The target is a bacterial toxin, or possibly one domain of it.

Target sequence: MRELHQPARKHYQRDRLDDKAVLHAAEHVLNSRPLDDEDDPRRWLMIGVDPAGRLLEVVSLIFDDGYELIIHAMKARSQHLTDL

Starting nanobody, numbered sequentially along the chain: QVQLQESGGGLVQAGGSLRLSCAASGGTDSFFAMAWFRQAPGKAREFAAGIYDVRNYADYEDSVKGRFTISRDNAKNTMYLQMNSLKPEDTAVYYCAAVEYFPFGSLRDEDAYDYWGKGTQVTVSS

Here is the predicted structure of the unmutated complex.
Amino acid sequence: MRELHQPARKHYQRDRLDDKAVLHAAEHVLNSRPLDDEDDPRRWLMIGVDPAGRLLEVVSLIFDDGYELIIHAMKARSQHLTDL
Amino acid sequence: QVQLQESGGGLVQAGGSLRLSCAASGGTDSFFAMAWFRQAPGKAREFAAGIYDVRNYADYEDSVKGRFTISRDNAKNTMYLQMNSLKPEDTAVYYCAAVEYFPFGSLRDEDAYDYWGKGTQVTVSS
């Protein structure tokens, strides 16, 4: 199960991204990696494609039972595209 | 303006228990995370326990795992730290911290937190 965190929604809506675009990108991932932190649960950075073909960066918490919470989304920055 | 106020500190014998409270006021939005940090005399302030707003999922520093339990009561806008089986090395000032949005970096790092309480002293005697 994948959900959108309300603070993340507030942030990406300012960039004119909607929930549909962010959820689509989270389902169509080109690359993903764990963020370099020691948090539990660990955060994952994903680069995915929205319905318009835009590359989005999405950060999620992924829990042991498969629950996913999207905590960040925006148009992908070039620093994250070098690993594609 | 968000304000955090700790309470519940004090003097306790080793093996004893204390419950710390952190009351938040001035804001109505849910914090992404809240945490307890502690600073022993002459040492750096260090992460002890944290709690996400989602599922009340908790994260603990290894030395307190199994002895401390972090929780929150949304109706009272208050976070708690139940500290059991206390040891003299748990002696420190305990600080409440909170953040509304911090998607990158570690939530175990004090740089993640925007709001801080003034701290409450916990002293564990042998």

Every structure and effect described here was predicted by computer, and none was measured.

The first variant carried Val54Leu+Arg55Ile in the nanobody's CDR2 loop. Val54 had rested against the target's Phe63 and Leu69, while Arg55 had lain along target Phe63 and Tyr67 and formed a salt bridge with Asp65. Predicted affinity fell sharply, and the variant could not be placed reliably on the target. Isoleucine cannot form a salt bridge and leucine needs more room than valine, so either mutation could have contributed.

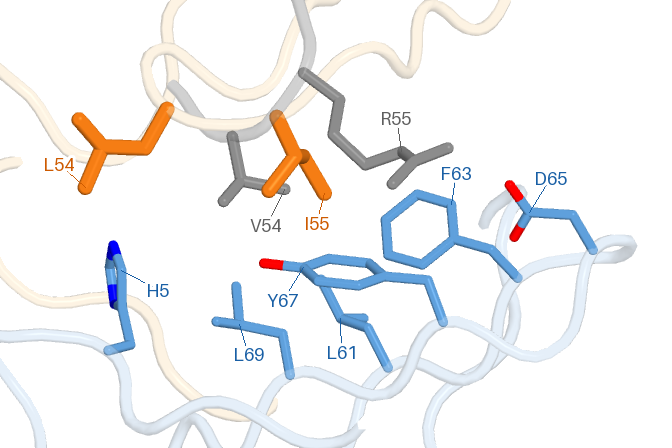
Val54Leu+Arg55Ile, laid onto the earlier design's pose near target Phe63, Asp65, Tyr67 and Leu69, with old side chains gray, new ones orange and target residues blue. Throughout, dashed lines are the polar contacts of just the one model drawn; the discussion ignores those that don't recur across predictions.

Gly105Leu added a side chain in CDR3, where the glycine backbone had hydrogen-bonded to the target's Arg43. This variant was a poorer predicted binder than the starting design, and its position on the target was uncertain. Glycine takes up little space and permits unusual backbone angles, so leucine may have crowded the site or bent the loop away.

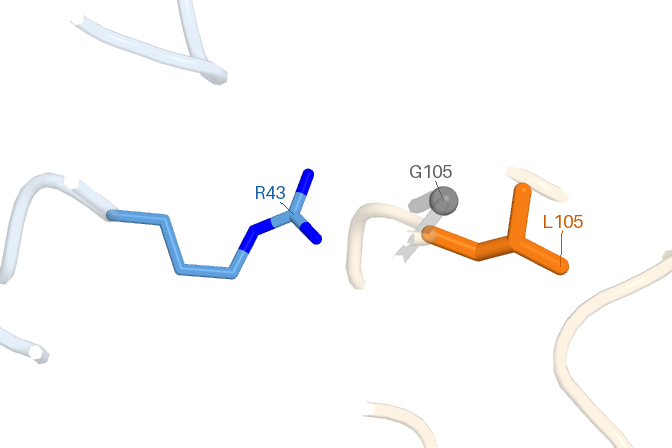
Gly105Leu beside the target's Arg43.

Val54Leu+Tyr57Met+Tyr101Gln+Leu107Lys spanned CDR2 and CDR3. Val54 had touched target Phe63 and Leu69, and Leu107 had leaned on target Arg43. Tyr57 had contacted the target's Asp40, Pro41 and Phe63, with a hydrogen bond to Asp40. Tyr101 had sat against target Pro7 and His11 and hydrogen-bonded to His72.

The combination ranked far lower, and no dependable complex emerged. Removing two aromatic rings and placing a positive charge near target Arg43 were both plausible costs, but the individual effects could not be separated.

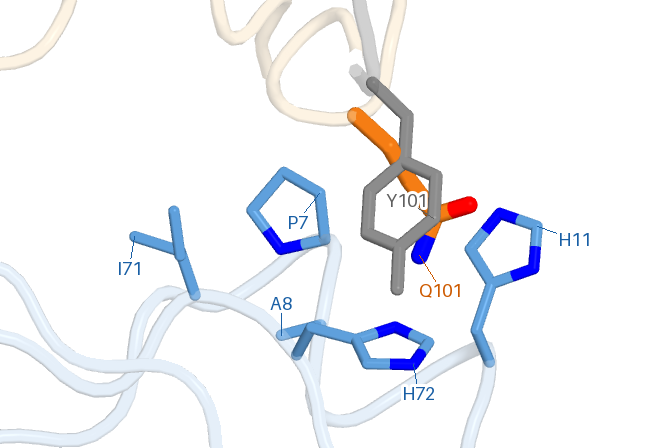
Tyr101Gln with the target's Pro7, Ala8, His11, Ile71 and His72.

Phe104Trp enlarged a CDR3 ring that had nestled among the target's Leu35, Val59 and His72. Predicted affinity was about the same, so the starting nanobody remained the working design. Tryptophan kept those contacts, reached target Leu45 and His80, and made a backbone hydrogen bond to Arg43. The site evidently had room for a larger ring, although the added contacts brought no clear gain.

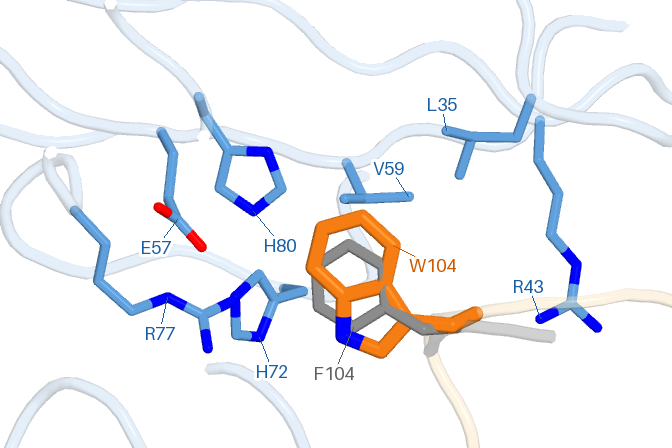
Phe104Trp among target Leu35, Arg43, Val59, His72 and His80.

Tyr57Lys replaced the CDR2 tyrosine that had hydrogen-bonded to target Asp40 and lain against Asp40, Pro41 and Phe63. Predicted affinity rose, and this became the working design. Lysine still touched those target residues and now formed a salt bridge with Asp40, while the binder's Leu107 drew back from target Arg43. Lysine probably suited this spot because its hydrocarbon stem could cover the nonpolar surface while its charged tip met the acid.

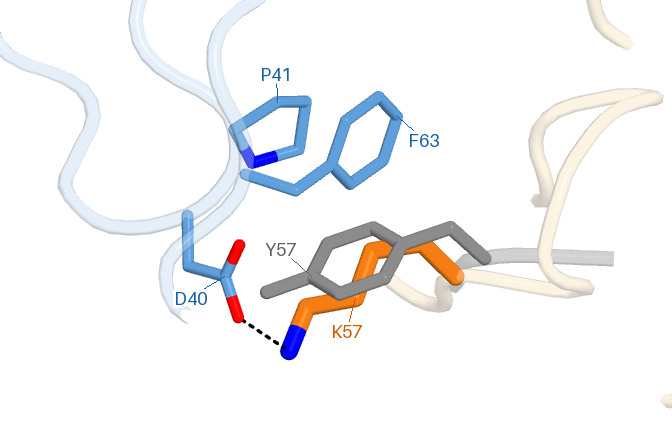
Tyr57Lys with the target's Asp40, Pro41 and Phe63.

Arg55Ile was then made alone on the Lys57 design, removing the arginine that had contacted target Phe63 and Tyr67 and paired with Asp65. The mutation was expected to reduce affinity greatly, and it left the binding arrangement unresolved. A short, branched side chain probably could not replace either arginine's reach along the aromatic rings or its charge. This mutation could therefore have been enough to explain the first variant's result.

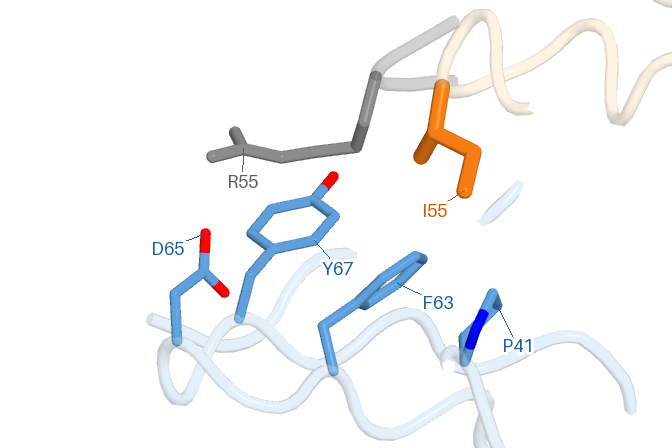
Arg55Ile near target Pro41, Phe63, Asp65 and Tyr67.

Leu107Asn changed a CDR3 residue that by now only grazed the target's Arg43. The variant was a better predicted binder, and Asn107 joined Lys57 in the working design. The asparagine hydrogen-bonded to target Arg43. A small polar residue was likely a better neighbor for that charged side chain than a leucine with little to bury itself against.

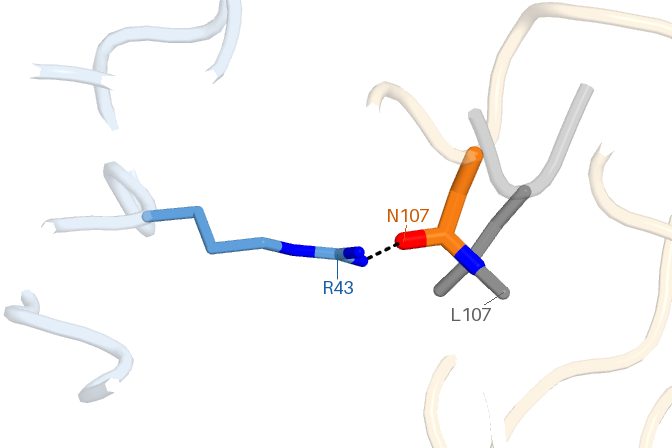
Leu107Asn next to the target's Arg43.

Phe104Trp was tried again, now alongside Lys57 and Asn107. Here Phe104 had touched target Leu35, Val59 and His72 and already had a backbone hydrogen bond to Arg43. This time predicted affinity was lower. Tryptophan preserved all of these interactions and again extended to target Leu45 and His80, so the contacts did not explain the decline. The same mutation could evidently fare differently as its surroundings changed.

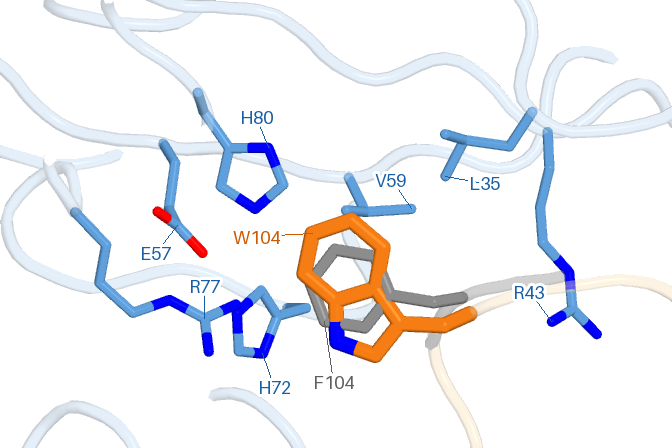
Phe104Trp surrounded by target Leu35, Arg43, Val59, His72 and His80.

Pro103Ser altered the CDR3 proline that had pressed against target His72 and hydrogen-bonded through its backbone to Arg43. The variant ranked far below the working design. Serine kept the backbone bond but lost the contact with target His72, and the binder's Phe102 lost its own backbone bond to Arg43. The binder's Asp59 also shifted from near target Glu38 toward Asp39 and Asp40, forming a hydrogen bond to the Asp40 backbone. Proline restricts backbone motion, so in this setting it may have helped hold the loop in shape.

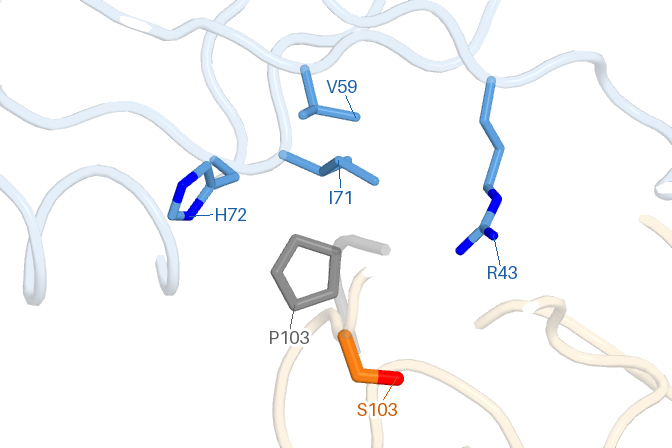
Pro103Ser with target Arg43, Val59, Ile71 and His72.

Tyr101Phe removed only the hydroxyl from the CDR3 tyrosine that had rested on target Pro7 and His11 and hydrogen-bonded to His72. Predicted affinity dropped steeply, and no trustworthy placement was found. Because the ring remained, the result suggested that the hydroxyl mattered, most likely through its bond to target His72.

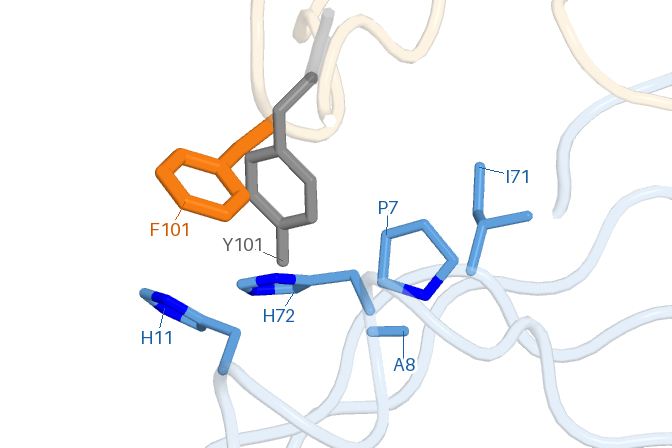
Tyr101Phe near the target's Pro7, His11 and His72.

Tyr101Phe+Pro103Ser combined those two mutations. Both original residues had engaged target His72, with Tyr101 also touching Pro7 and His11, and Pro103 bonding to Arg43. The pair made a much poorer predicted binder than the working design.

Phe101 retained contact only with target His11, and Ser103 kept only the backbone bond to Arg43. The binder's Phe102 gained contact with target Val59 and Ile71 but lost its bond to Arg43, and binder Phe32 came away from target Leu61. Neither mutated position still engaged His72, and the rearrangement apparently did not compensate.

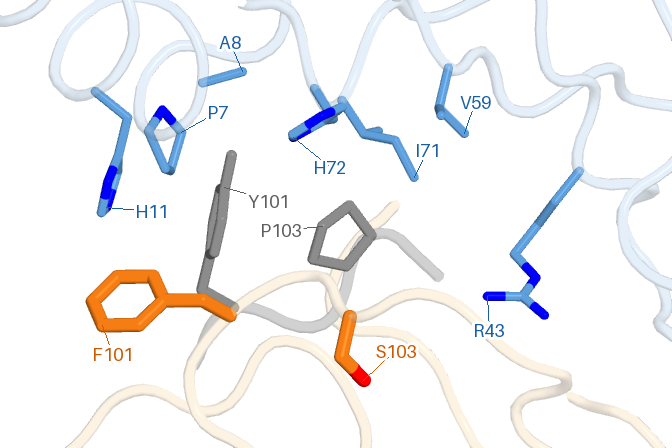
Tyr101Phe+Pro103Ser with target Pro7, His11, Arg43 and His72.

Asp59Ile+Val99Gln+Pro103Ser+Phe104Trp came next. In CDR2, Asp59 had sat close to the like-charged Glu38 of the target, and in CDR3, Val99 had made no lasting target contact. Pro103 had touched target His72, Phe104 had touched Leu35, Val59 and His72, and both had backbone bonds to Arg43. Together the mutations were expected to enhance affinity, and all four entered the working design.

Ile59 lightly brushed target Glu38 and Asp40, and Gln99 made no persistent contact. Ser103 kept its bond to target Arg43, while Trp104 added Leu45 to the surface its ring covered. The binder's Phe102 settled against target Leu35, Val59 and Ile71, although binder residues 102, 104 and 107 lost their hydrogen bonds to Arg43. Relief of charge repulsion and a repacked CDR3 may both have helped, but no single mutation could be credited. Ser103 and Trp104 had each lowered predicted affinity when added alone to the previous working design, so their effects apparently depended on the accompanying mutations.

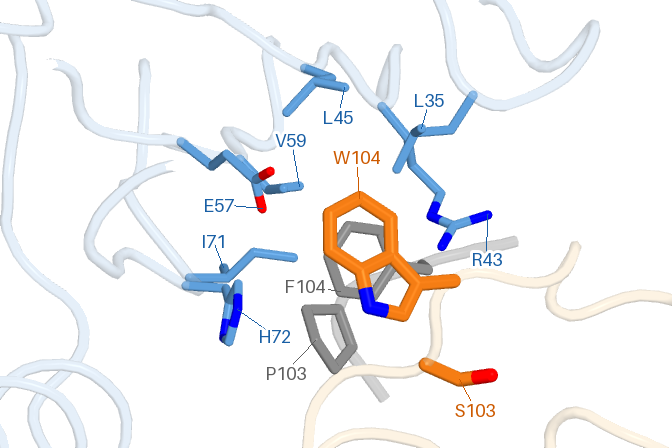
Pro103Ser+Phe104Trp among target Leu35, Arg43, Leu45, Val59, Ile71 and His72.

Val54Lys+Ile59Val+Tyr101Phe+Arg108Gly was built on that design. Val54 had contacted target Phe63 and Leu69, and Ile59 had skimmed Glu38 and Asp40. Tyr101 had held its place against target Pro7, His11 and His72, and Arg108 in CDR3 had formed a salt bridge with target Glu38.

Predicted affinity was far lower, with no reliable model of the complex. The variant put a charge at a nonpolar patch, removed a salt bridge and repeated the costly loss of the Tyr101 hydroxyl. Any of these could have contributed.

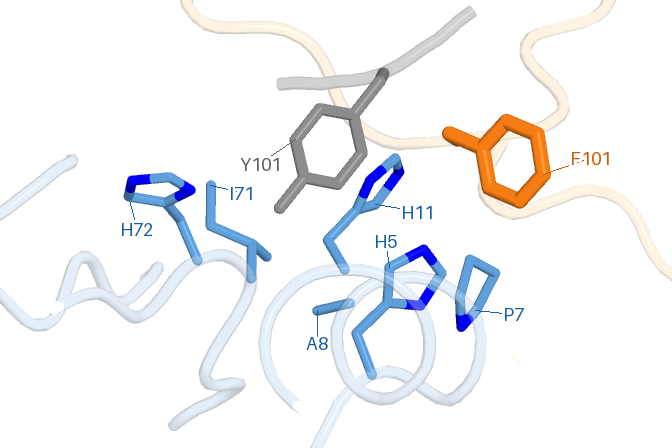
Tyr101Phe beside target His5, Pro7, His11 and His72.

Thr28Ser+Ala33Tyr changed two CDR1 residues, neither of which had been in regular contact with the target. The variant ranked higher, and both mutations were carried forward. The new residues also stayed clear of the target, so contacts offered no explanation. An indirect effect on loop shape was possible, but its source could not be assigned to either mutation.

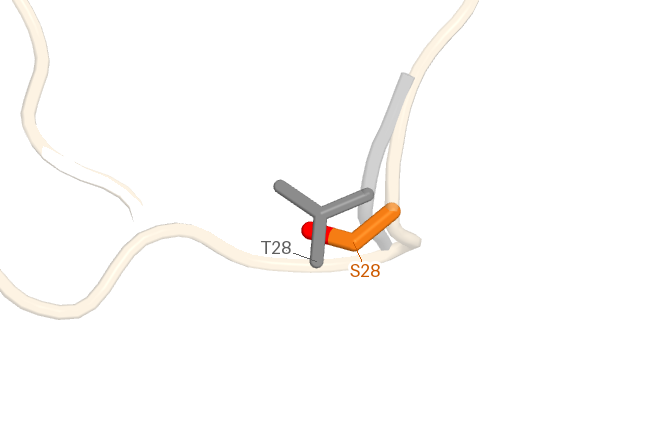
Thr28Ser, with no target residue close enough to be drawn.

Tyr52Lys+Trp104Tyr replaced an aromatic residue in each of CDR2 and CDR3. Tyr52 had lain against target Pro41 and Leu61. Trp104, in the current design, had touched target Leu35, Leu45, Val59, His72 and His80 and made a backbone bond to Arg43. Predicted affinity fell a long way.

Lys52 formed a salt bridge with target Glu38 and stayed on Pro41 but left Leu61. Tyr104 gained hydrogen bonds to target Glu57 and His72 while losing Leu45 and the Arg43 bond. Elsewhere in the binder, Val54 gained contact with target Leu61, Phe32 lost it, and Arg108 no longer lay against target Glu38. The new polar interactions seemed not to repay the lost nonpolar packing, though neither mutation was isolated.

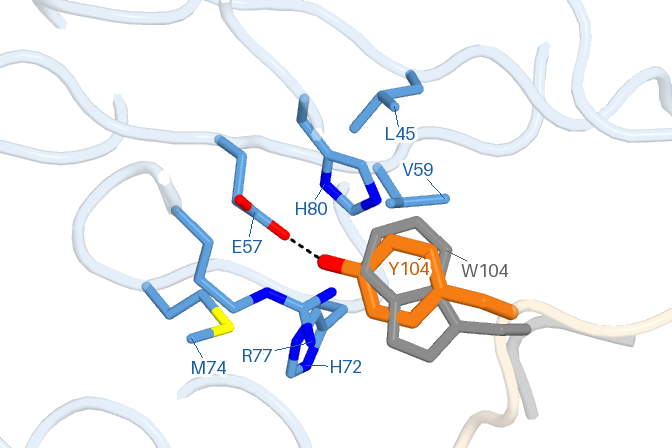
Trp104Tyr with target Leu45, Glu57, Val59, His72 and His80.

Ile59Asp restored the original aspartate where isoleucine had made only glancing contact with target Glu38, Asp40 and Pro41. The variant was a poorer predicted binder and was not kept. Asp59 made no stable target contact, and the binder's Arg108 lost its contact and salt bridge with target Glu38. A negative charge beside this acidic loop was probably unfavorable, which supported a role for Asp59Ile in the earlier four-mutation gain.

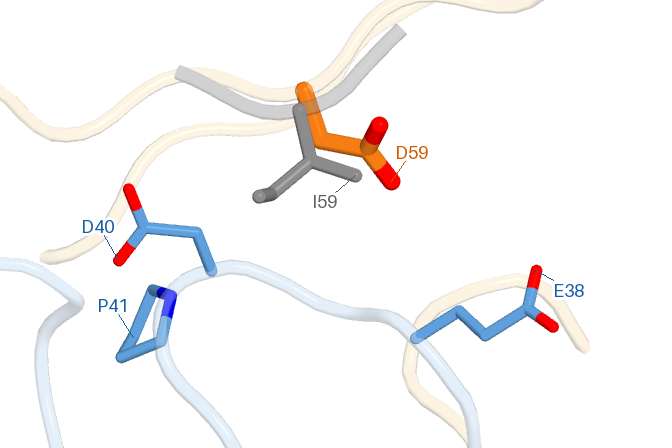
Ile59Asp near the target's Glu38, Asp40 and Pro41.

The best design overall carried Thr28Ser+Ala33Tyr+Tyr57Lys+Asp59Ile+Val99Gln+Pro103Ser+Phe104Trp+Leu107Asn. Its predicted affinity was far higher than that of the starting nanobody, and its interface was modelled with confidence.

Final sequence: QVQLQESGGGLVQAGGSLRLSCAASGGSDSFFYMAWFRQAPGKAREFAAGIYDVRNKAIYEDSVKGRFTISRDNAKNTMYLQMNSLKPEDTAVYYCAAQEYFSWGSNRDEDAYDYWGKGTQVTVSS

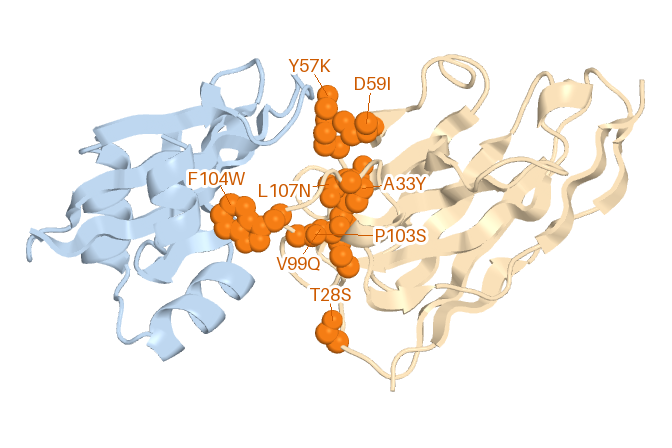
The whole final complex, with the target pale blue, the binder pale orange and the side chains that differ from the start shown as orange spheres.

For this target, the predictions favored positive charges facing its acidic loops: binder Arg55 at target Asp65, Lys57 at Asp40 and Arg108 at Glu38, with an uncharged residue at binder position 59. Nonpolar contacts lay alongside, with binder Phe32 on target His5, Leu61 and Ile71, Tyr52 on Pro41 and Leu61, and Val54 on Phe63 and Leu69. Binder Asp53 added a hydrogen bond to target His5.

In CDR3, the predictions favored tyrosine at 101 to bond with target His72, and large aromatic rings at 102 and 104 over target Leu35 and Val59. The binder's backbone from 103 to 105 engaged target Arg43, with glycine preferred over leucine at 105. Asparagine was favored over leucine at 107, although its hydrogen bond did not persist. Ser103 and Trp104 were favored only as part of a combination.

The changes to avoid, by these predictions, were removing the Tyr101 hydroxyl, replacing Arg55 with a short hydrophobic residue, adding bulk at 105 and placing an acid at 59. Trading aromatic packing for polar contacts at 52 and 104 together was also disfavored.